Minibinder variants against a Flavobacteriales TIR domain-containing protein

Target, a TIR domain-containing protein from Flavobacteriales: MTPFNSTPLIYIAYANASEAQSLMERIQDFSEPRLIDASDLSNSNFMQSIAQHQTCLLVVDEACAALKSLKSFGKEAAERHEFFRCLVIGDSNIEQWPQGTIQMNTHTLSTTIIDRLRNESNVLRMMSSRVRHVRRLQNR

Starting binder: SEMLERLVKFMEEVDAPSESLLESFKEIAMAAKKMVYNAIEDGNKKGAKSAMKYYKKILKLVEDAKEFVAEEAATGGAGREERRERYRRR

All structures and binding changes described here are computational predictions, not experimental observations.

1. The first step is Ser24→Ala, in helix 2 of the binder, where the serine rests against the target's Arg130. The mutation is predicted to leave affinity about the same, so the starting design remains the parent, the best design so far and the base for the next edit. Alanine only grazes the target's Arg130, His133 and Val134, which suggests that the serine hydroxyl contributes little.

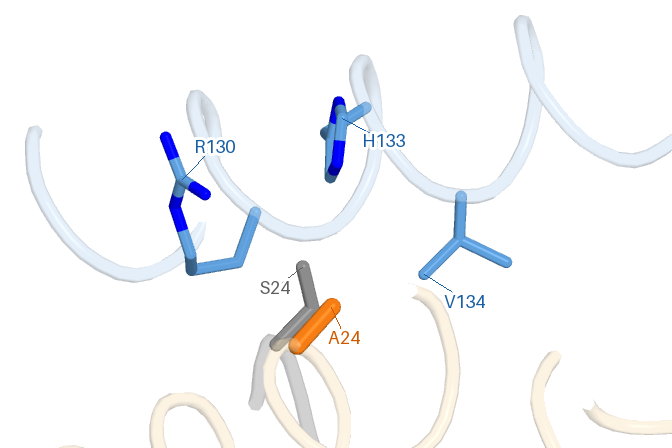
Ser24→Ala, with the old side chain in gray, the new one in orange, and target residues Arg130, His133 and Val134 in blue. In every panel, a dashed line is a polar contact in that particular model; the text counts only contacts that most of the models share.

2. Asp42→Trp replaces a helix 2 aspartate that forms a salt bridge with the target's Arg116. Carrying this edit, the binder is expected to be far weaker than the parent, and aspartate stays. The variant has no reliable modelled pose. Losing the charge pair is a plausible cause, though the bulk of the indole ring could also be responsible.

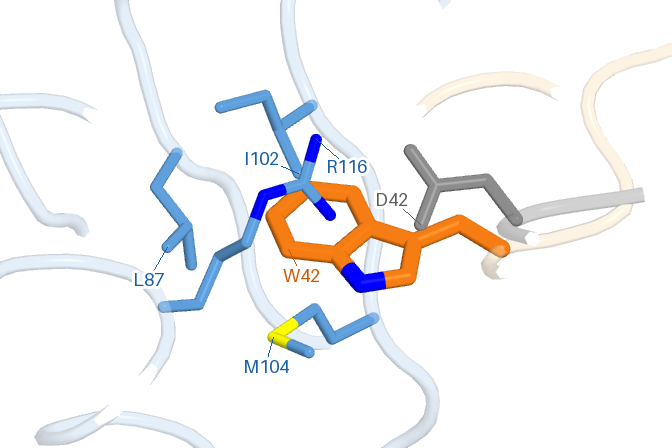
Asp42→Trp laid onto the parent's pose, with target residues Leu87, Ile102, Met104 and Arg116.

3. Arg6→Leu alters a helix 1 residue that only brushes the target's Ala78, His81 and Glu82. Under this edit, predicted binding is far worse, so arginine is retained. The variant cannot be placed with confidence, and arginine's light contacts do not explain so large a loss. A long, positive side chain may suit the neighbourhood of the acidic Glu82 in a way that leucine cannot.

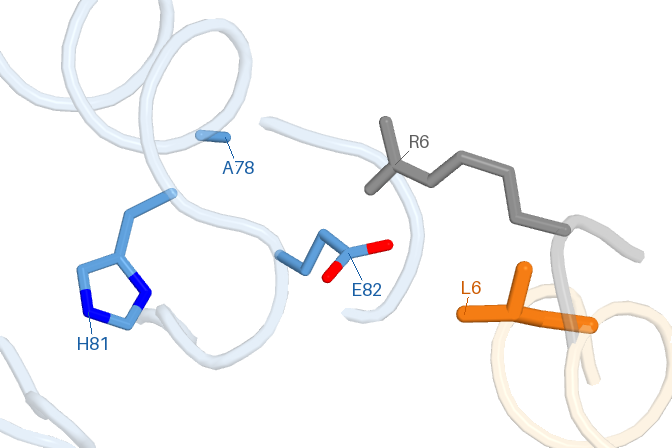
Arg6→Leu beside target residues Ala78, His81 and Glu82.

4. Lys34→Ile is made in helix 2, where the lysine lies against the target's Val123. The computed outcome for binding is a large improvement, and this variant becomes the parent. Isoleucine touches the same valine, so no new partner accounts for the gain. The benefit may come from removing lysine, whose charge is poorly suited to a hydrophobic contact on an arginine-rich stretch of the target.

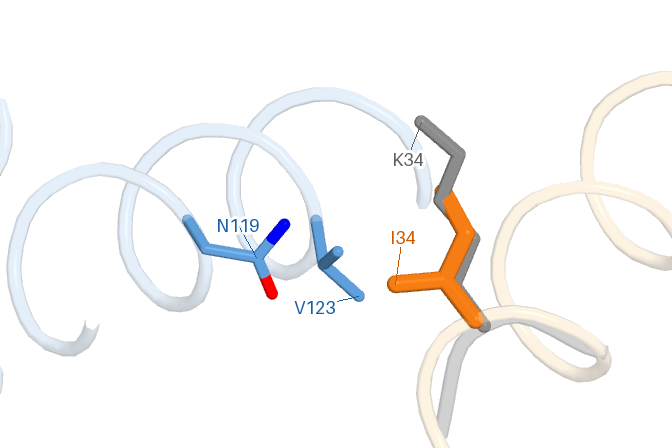
Lys34→Ile with the target's Asn119 and Val123.

5. Ser24→Leu replaces a serine that, in the new parent, touches the target's Arg130 and hydrogen-bonds to its His133. The mutation severely compromises predicted affinity and is dropped. No dependable pose emerges. Since alanine is tolerated here in the starting design, crowding by the larger leucine is a likelier cause than loss of the hydroxyl.

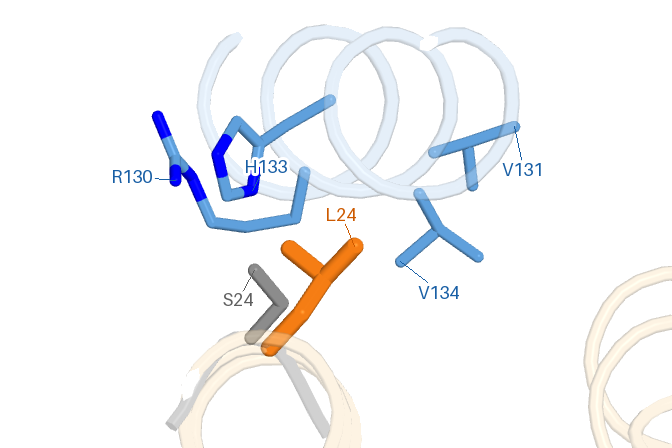
Ser24→Leu superimposed on the parent's pose, with target residues Arg130, Val131, His133 and Val134.

6. Ala32→Trp changes a helix 2 alanine in marginal contact with the target's Met127. With tryptophan, the design is predicted to bind far more weakly than the parent, which is kept. Its placement on the target is uncertain. A light contact need not mean spare room, and the large ring may disturb either the interface or the packing of the binder's own helices.

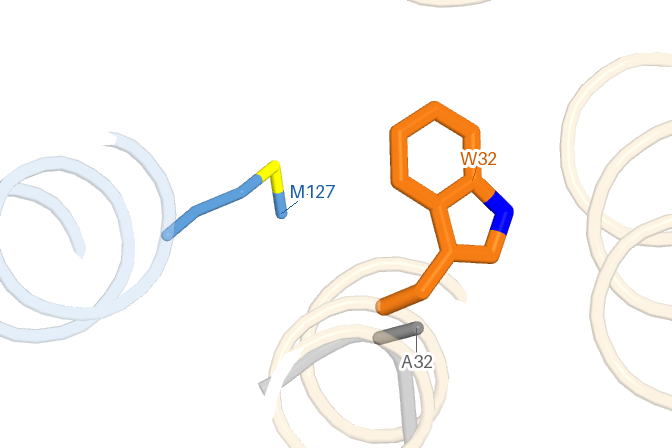
Ala32→Trp next to the target's Met127.

7. Phe10→Leu acts on the helix 1 ring that sits against the target's Val131, Val134 and Arg135. Under this edit, modelled binding is worse, and phenylalanine stays. Leucine reaches the same residues, and the binder's Leu7 gains contact with the target's Val131. The smaller side chain probably covers this largely hydrophobic patch less fully than the broad aromatic ring does.

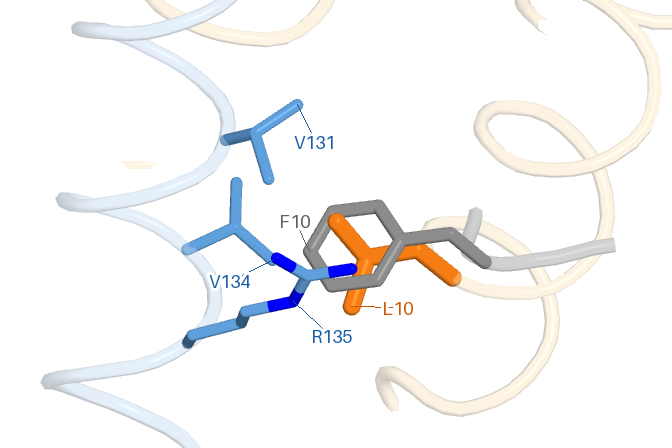
Phe10→Leu with target residues Val131, Val134 and Arg135.

8. Ser20→Glu is made in helix 2, where the serine scarcely reaches the target's His133 and Leu137. The predicted result is an improvement in binding, and the edit is carried forward. Glutamate hydrogen-bonds to His133 and lies against both residues, while the binder's Ser24 gives up its own bond to that histidine. The likely advantage is a polar group with enough reach to engage this part of the target helix.

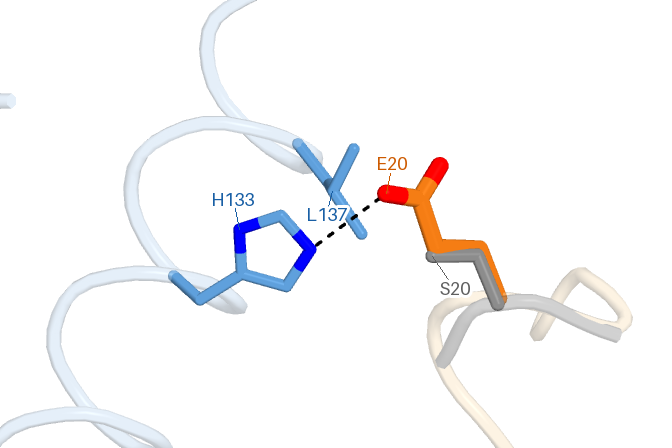
Ser20→Glu beside the target's His133 and Leu137.

9. Gly47→Tyr adds a side chain at a helix 3 position with no consistent target contact. The mutation boosts predicted affinity and joins the parent. Tyrosine settles against the target's loop residues Gln99 and Gly100, and the binder's Arg6 gains a hydrogen bond to the backbone of the target's His81. The added contact surface may explain the gain, and replacing a flexible glycine may also steady the helix.

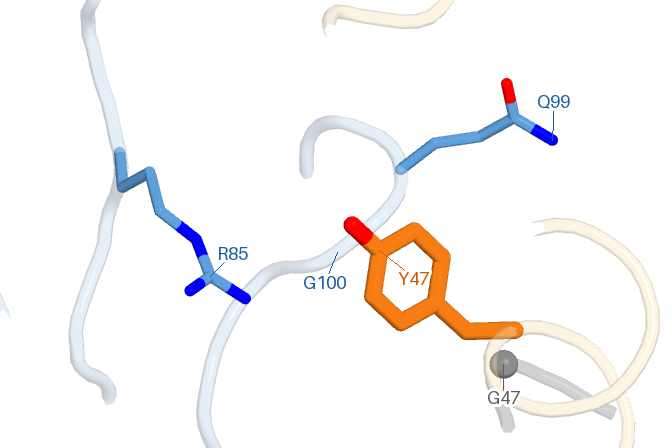
Gly47→Tyr with target residues Arg85, Gln99 and Gly100.

10. Ile34→Gln puts a neutral amide in place of the isoleucine that touches the target's Val123. Carrying it, the binder is expected to bind much like the parent, so isoleucine stays. Glutamine keeps the valine contact, while the binder's Arg6 loses a hydrogen bond to the backbone of the target's Ala78. This tolerance suggests that the gain in step 4 owes more to removing lysine than to adding a hydrophobic group.

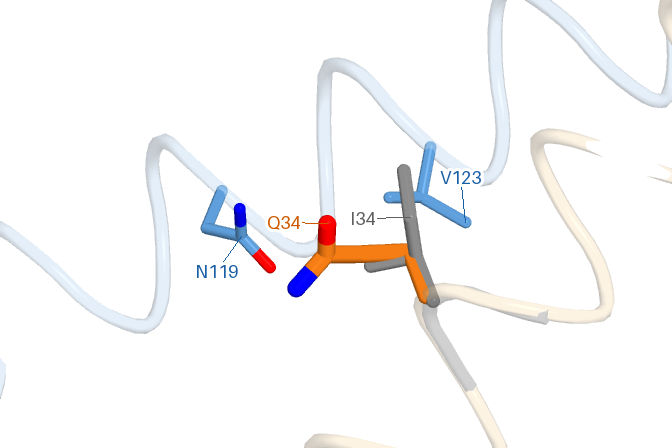
Ile34→Gln beside target residues Asn119 and Val123.

11. Glu27→Gln neutralizes a helix 2 glutamate that lies along the target's Arg130 and forms a salt bridge with it. Predicted binding is essentially unaffected, and the parent stands. Glutamine still touches Arg130 and hydrogen-bonds to it. The binder's Ser24 also gains a bond to that arginine, while its Asn38 loses one to the target's Glu120. The charge pair appears dispensable.

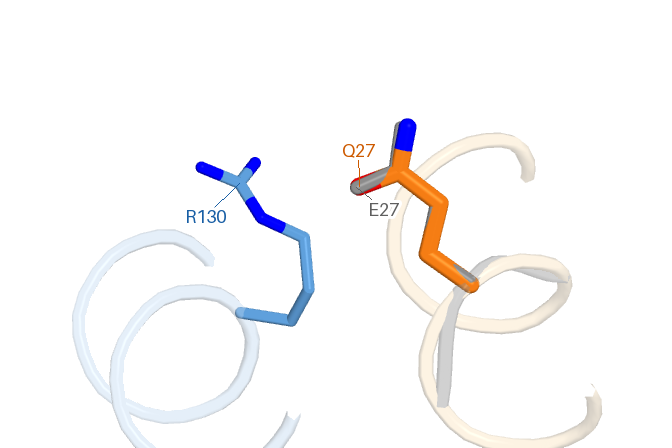
Glu27→Gln with the target's Arg130.

12. Met35→Gln is made in helix 2, where methionine contacts the target's Arg85, Val123 and Met127. The computed outcome is no appreciable change in binding, and methionine is retained. Glutamine keeps Val123 and Met127 but lets go of Arg85, which now hydrogen-bonds to the binder's Tyr47. Among other shifts, the binder's Asn38 loses its bond to the target's Asn119. A side chain of similar length seems to preserve enough packing despite its polar tip.

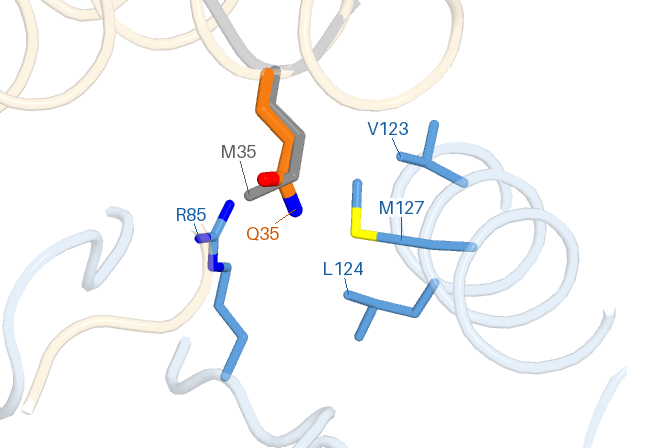
Met35→Gln among target residues Arg85, Val123, Leu124 and Met127.

13. Leu7→Lys introduces a charge where a helix 1 leucine meets the target's Met127. The mutation compromises predicted affinity and is not kept. Lysine forms a salt bridge with the target's Glu82 and touches its Phe83, Met127 and Val131. Nearby, the binder's Arg6 trades its bond to the target's His81 backbone for interactions with Glu79. Stripping water from a charge among hydrophobic residues probably costs more than the new contacts return.

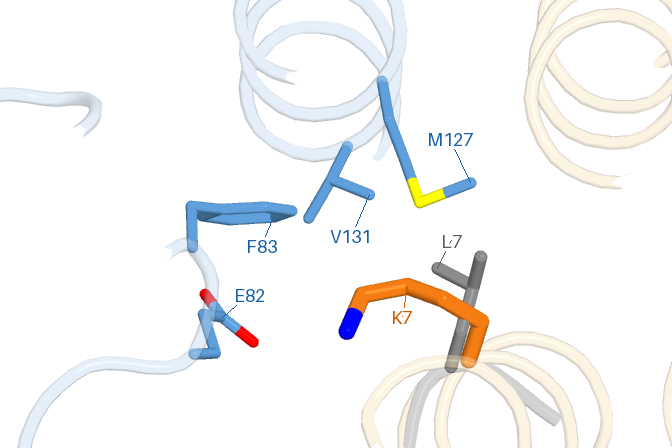
Leu7→Lys with target residues Glu82, Phe83, Met127 and Val131.

14. Leu7→Tyr replaces the same leucine, against the target's Met127, with an aromatic residue. Carrying this edit, the binder is predicted to be far weaker than the parent, and leucine stays. Tyrosine hydrogen-bonds to the target's Glu82 backbone and contacts its Phe83, Met127 and Val131. The binder's Met35 loses contact with Met127 as its Ile28 gains it, suggesting that the bulky, polar-tipped ring distorts the surrounding packing.

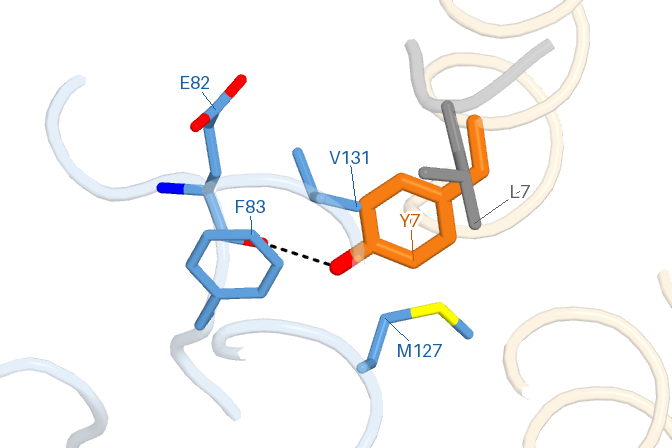
Leu7→Tyr among the target's Glu82, Phe83, Met127 and Val131.

15. Glu27→Tyr exchanges the glutamate that touches and pairs with the target's Arg130 for an uncharged ring. Under this edit, modelled binding is about the same, and the parent is unchanged. Tyrosine lies against the target's Met126 and Arg130 without the salt bridge. The position seems open enough to accept bulk, though the extra contact brings no evident benefit.

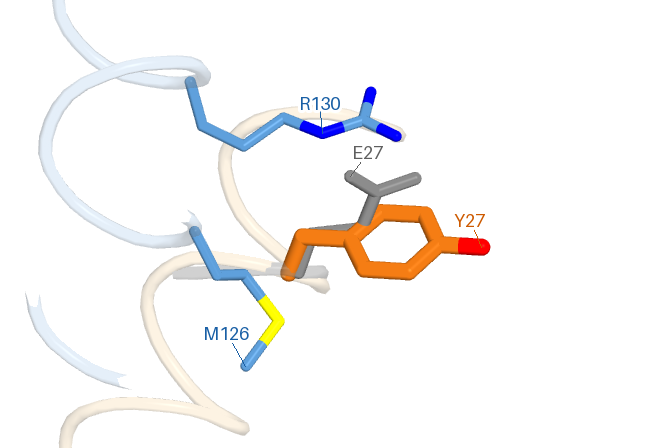
Glu27→Tyr beside target residues Met126 and Arg130.

16. Met3→Ile is made in helix 1, where methionine nestles against the target's Phe83, Arg85 and Leu124. The predicted outcome is no real change in binding, so methionine stays. Isoleucine keeps Phe83 and Arg85 but loses Leu124. The binder's Leu7 and Ala31 gain contacts with the target's Phe83 and Met126, respectively, which may offset the shorter reach.

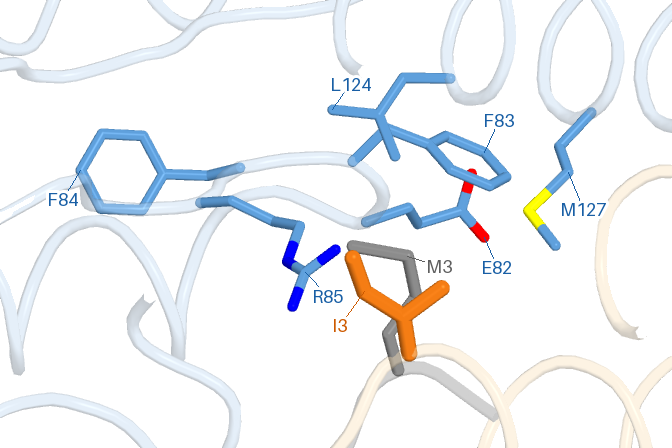
Met3→Ile with target residues including Phe83, Arg85, Leu124 and Met127.

17. Glu20→Asn shortens and neutralizes the residue that hydrogen-bonds to the target's His133 and rests against both it and Leu137. The mutation spares predicted affinity without improving it, and glutamate is retained. Asparagine preserves the hydrogen bond and the Leu137 contact. Those shared features, more than negative charge, probably account for the advantage over serine.

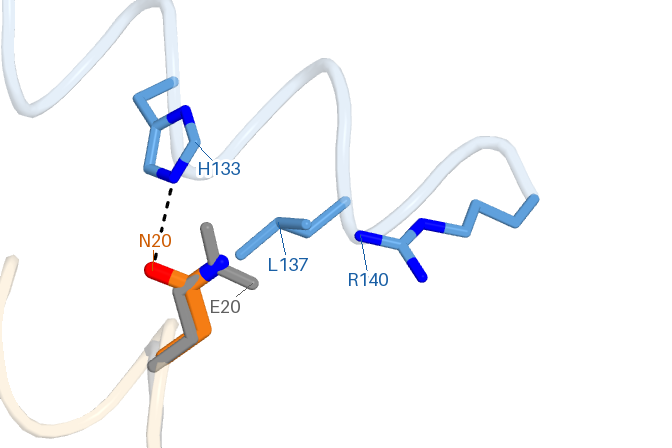
Glu20→Asn with the target's His133, Leu137 and Arg140.

18. Glu27→Met puts a flexible nonpolar chain in place of the glutamate salt-bridged to the target's Arg130. With this edit, the design is expected to bind about as well as the parent, which is kept. Methionine lies along Arg130, and the binder's Ser24 gains a hydrogen bond to that arginine. Every residue tried at position 27 touches Arg130, so that contact may be all the position needs.

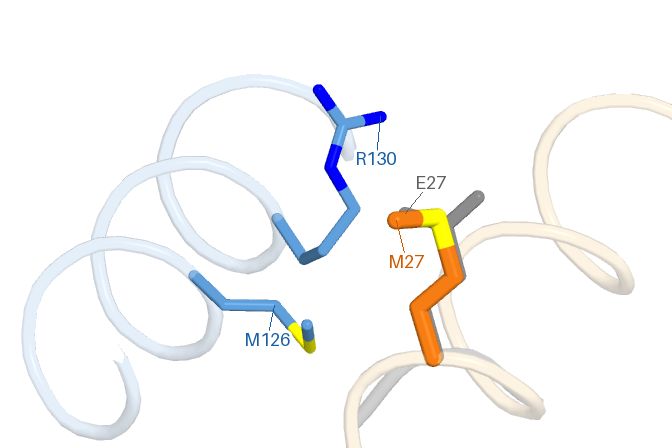
Glu27→Met next to target residues Met126 and Arg130.

19. Ile34→Ser trims the side chain that meets the target's Val123 to a small polar one. Under this edit, computed binding is essentially unaffected, and isoleucine stays. Serine makes only glancing contact with the target's Asn119 and Val123. Close packing here therefore looks optional, strengthening the inference that lysine is the liability.

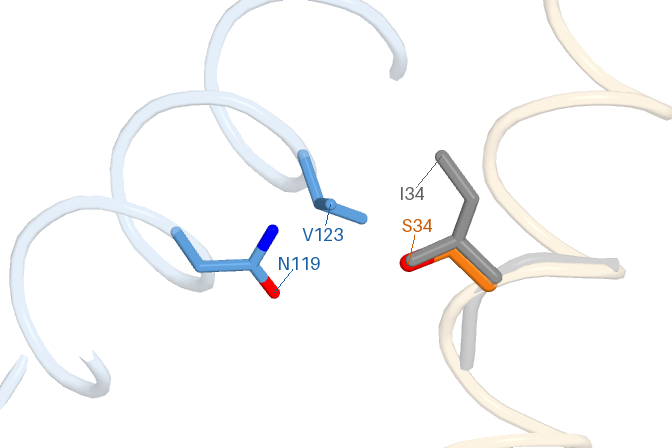
Ile34→Ser with target residues Asn119 and Val123.

The best design overall is the parent established in step 9, which carries Ser20→Glu/Lys34→Ile/Gly47→Tyr. It is predicted to bind far better than the starting design, and its interface is modelled with confidence.

Final binder: SEMLERLVKFMEEVDAPSEELLESFKEIAMAAKIMVYNAIEDGNKKYAKSAMKYYKKILKLVEDAKEFVAEEAATGGAGREERRERYRRR

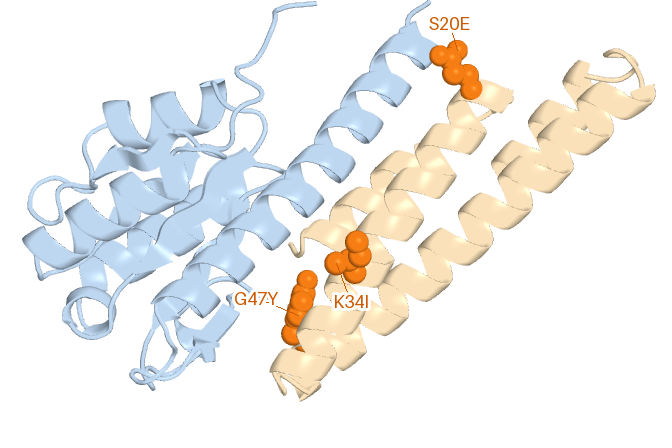
The whole final complex, with the target in pale blue, the binder in pale orange and the side chains of Ser20→Glu/Lys34→Ile/Gly47→Tyr as orange spheres.

The predictions favor a binder that covers the target's hydrophobic helical face, around Met127, Val131 and Val134, with well-fitted nonpolar side chains. On binder helix 1, that means phenylalanine over leucine at position 10, and leucine over lysine or tyrosine at position 7, even though both alternatives touch more of the target. Position 3 accepts methionine or isoleucine against the target's Phe83 and Arg85.

Around that core, they favor keeping the binder's Arg6 near the backbone of the target's Ala78 and His81, and its Asp42 opposite the target's Arg116, although each is tested with only one, very different, replacement. Binder position 20 benefits from a polar side chain that reaches the target's His133 and Leu137, as glutamate and asparagine do. Tyrosine at binder position 47 extends the interface to the target's Gln99 and Gly100.

Other binder positions leave more choice: 27 accepts glutamate, glutamine, tyrosine or methionine, 35 accepts methionine or glutamine, and 34 accepts isoleucine, glutamine or serine. The predictions disfavor lysine at 34, leucine at 24 and tryptophan at 32, pointing to an uncharged residue opposite the target's Val123 and small side chains at binder positions 24 and 32.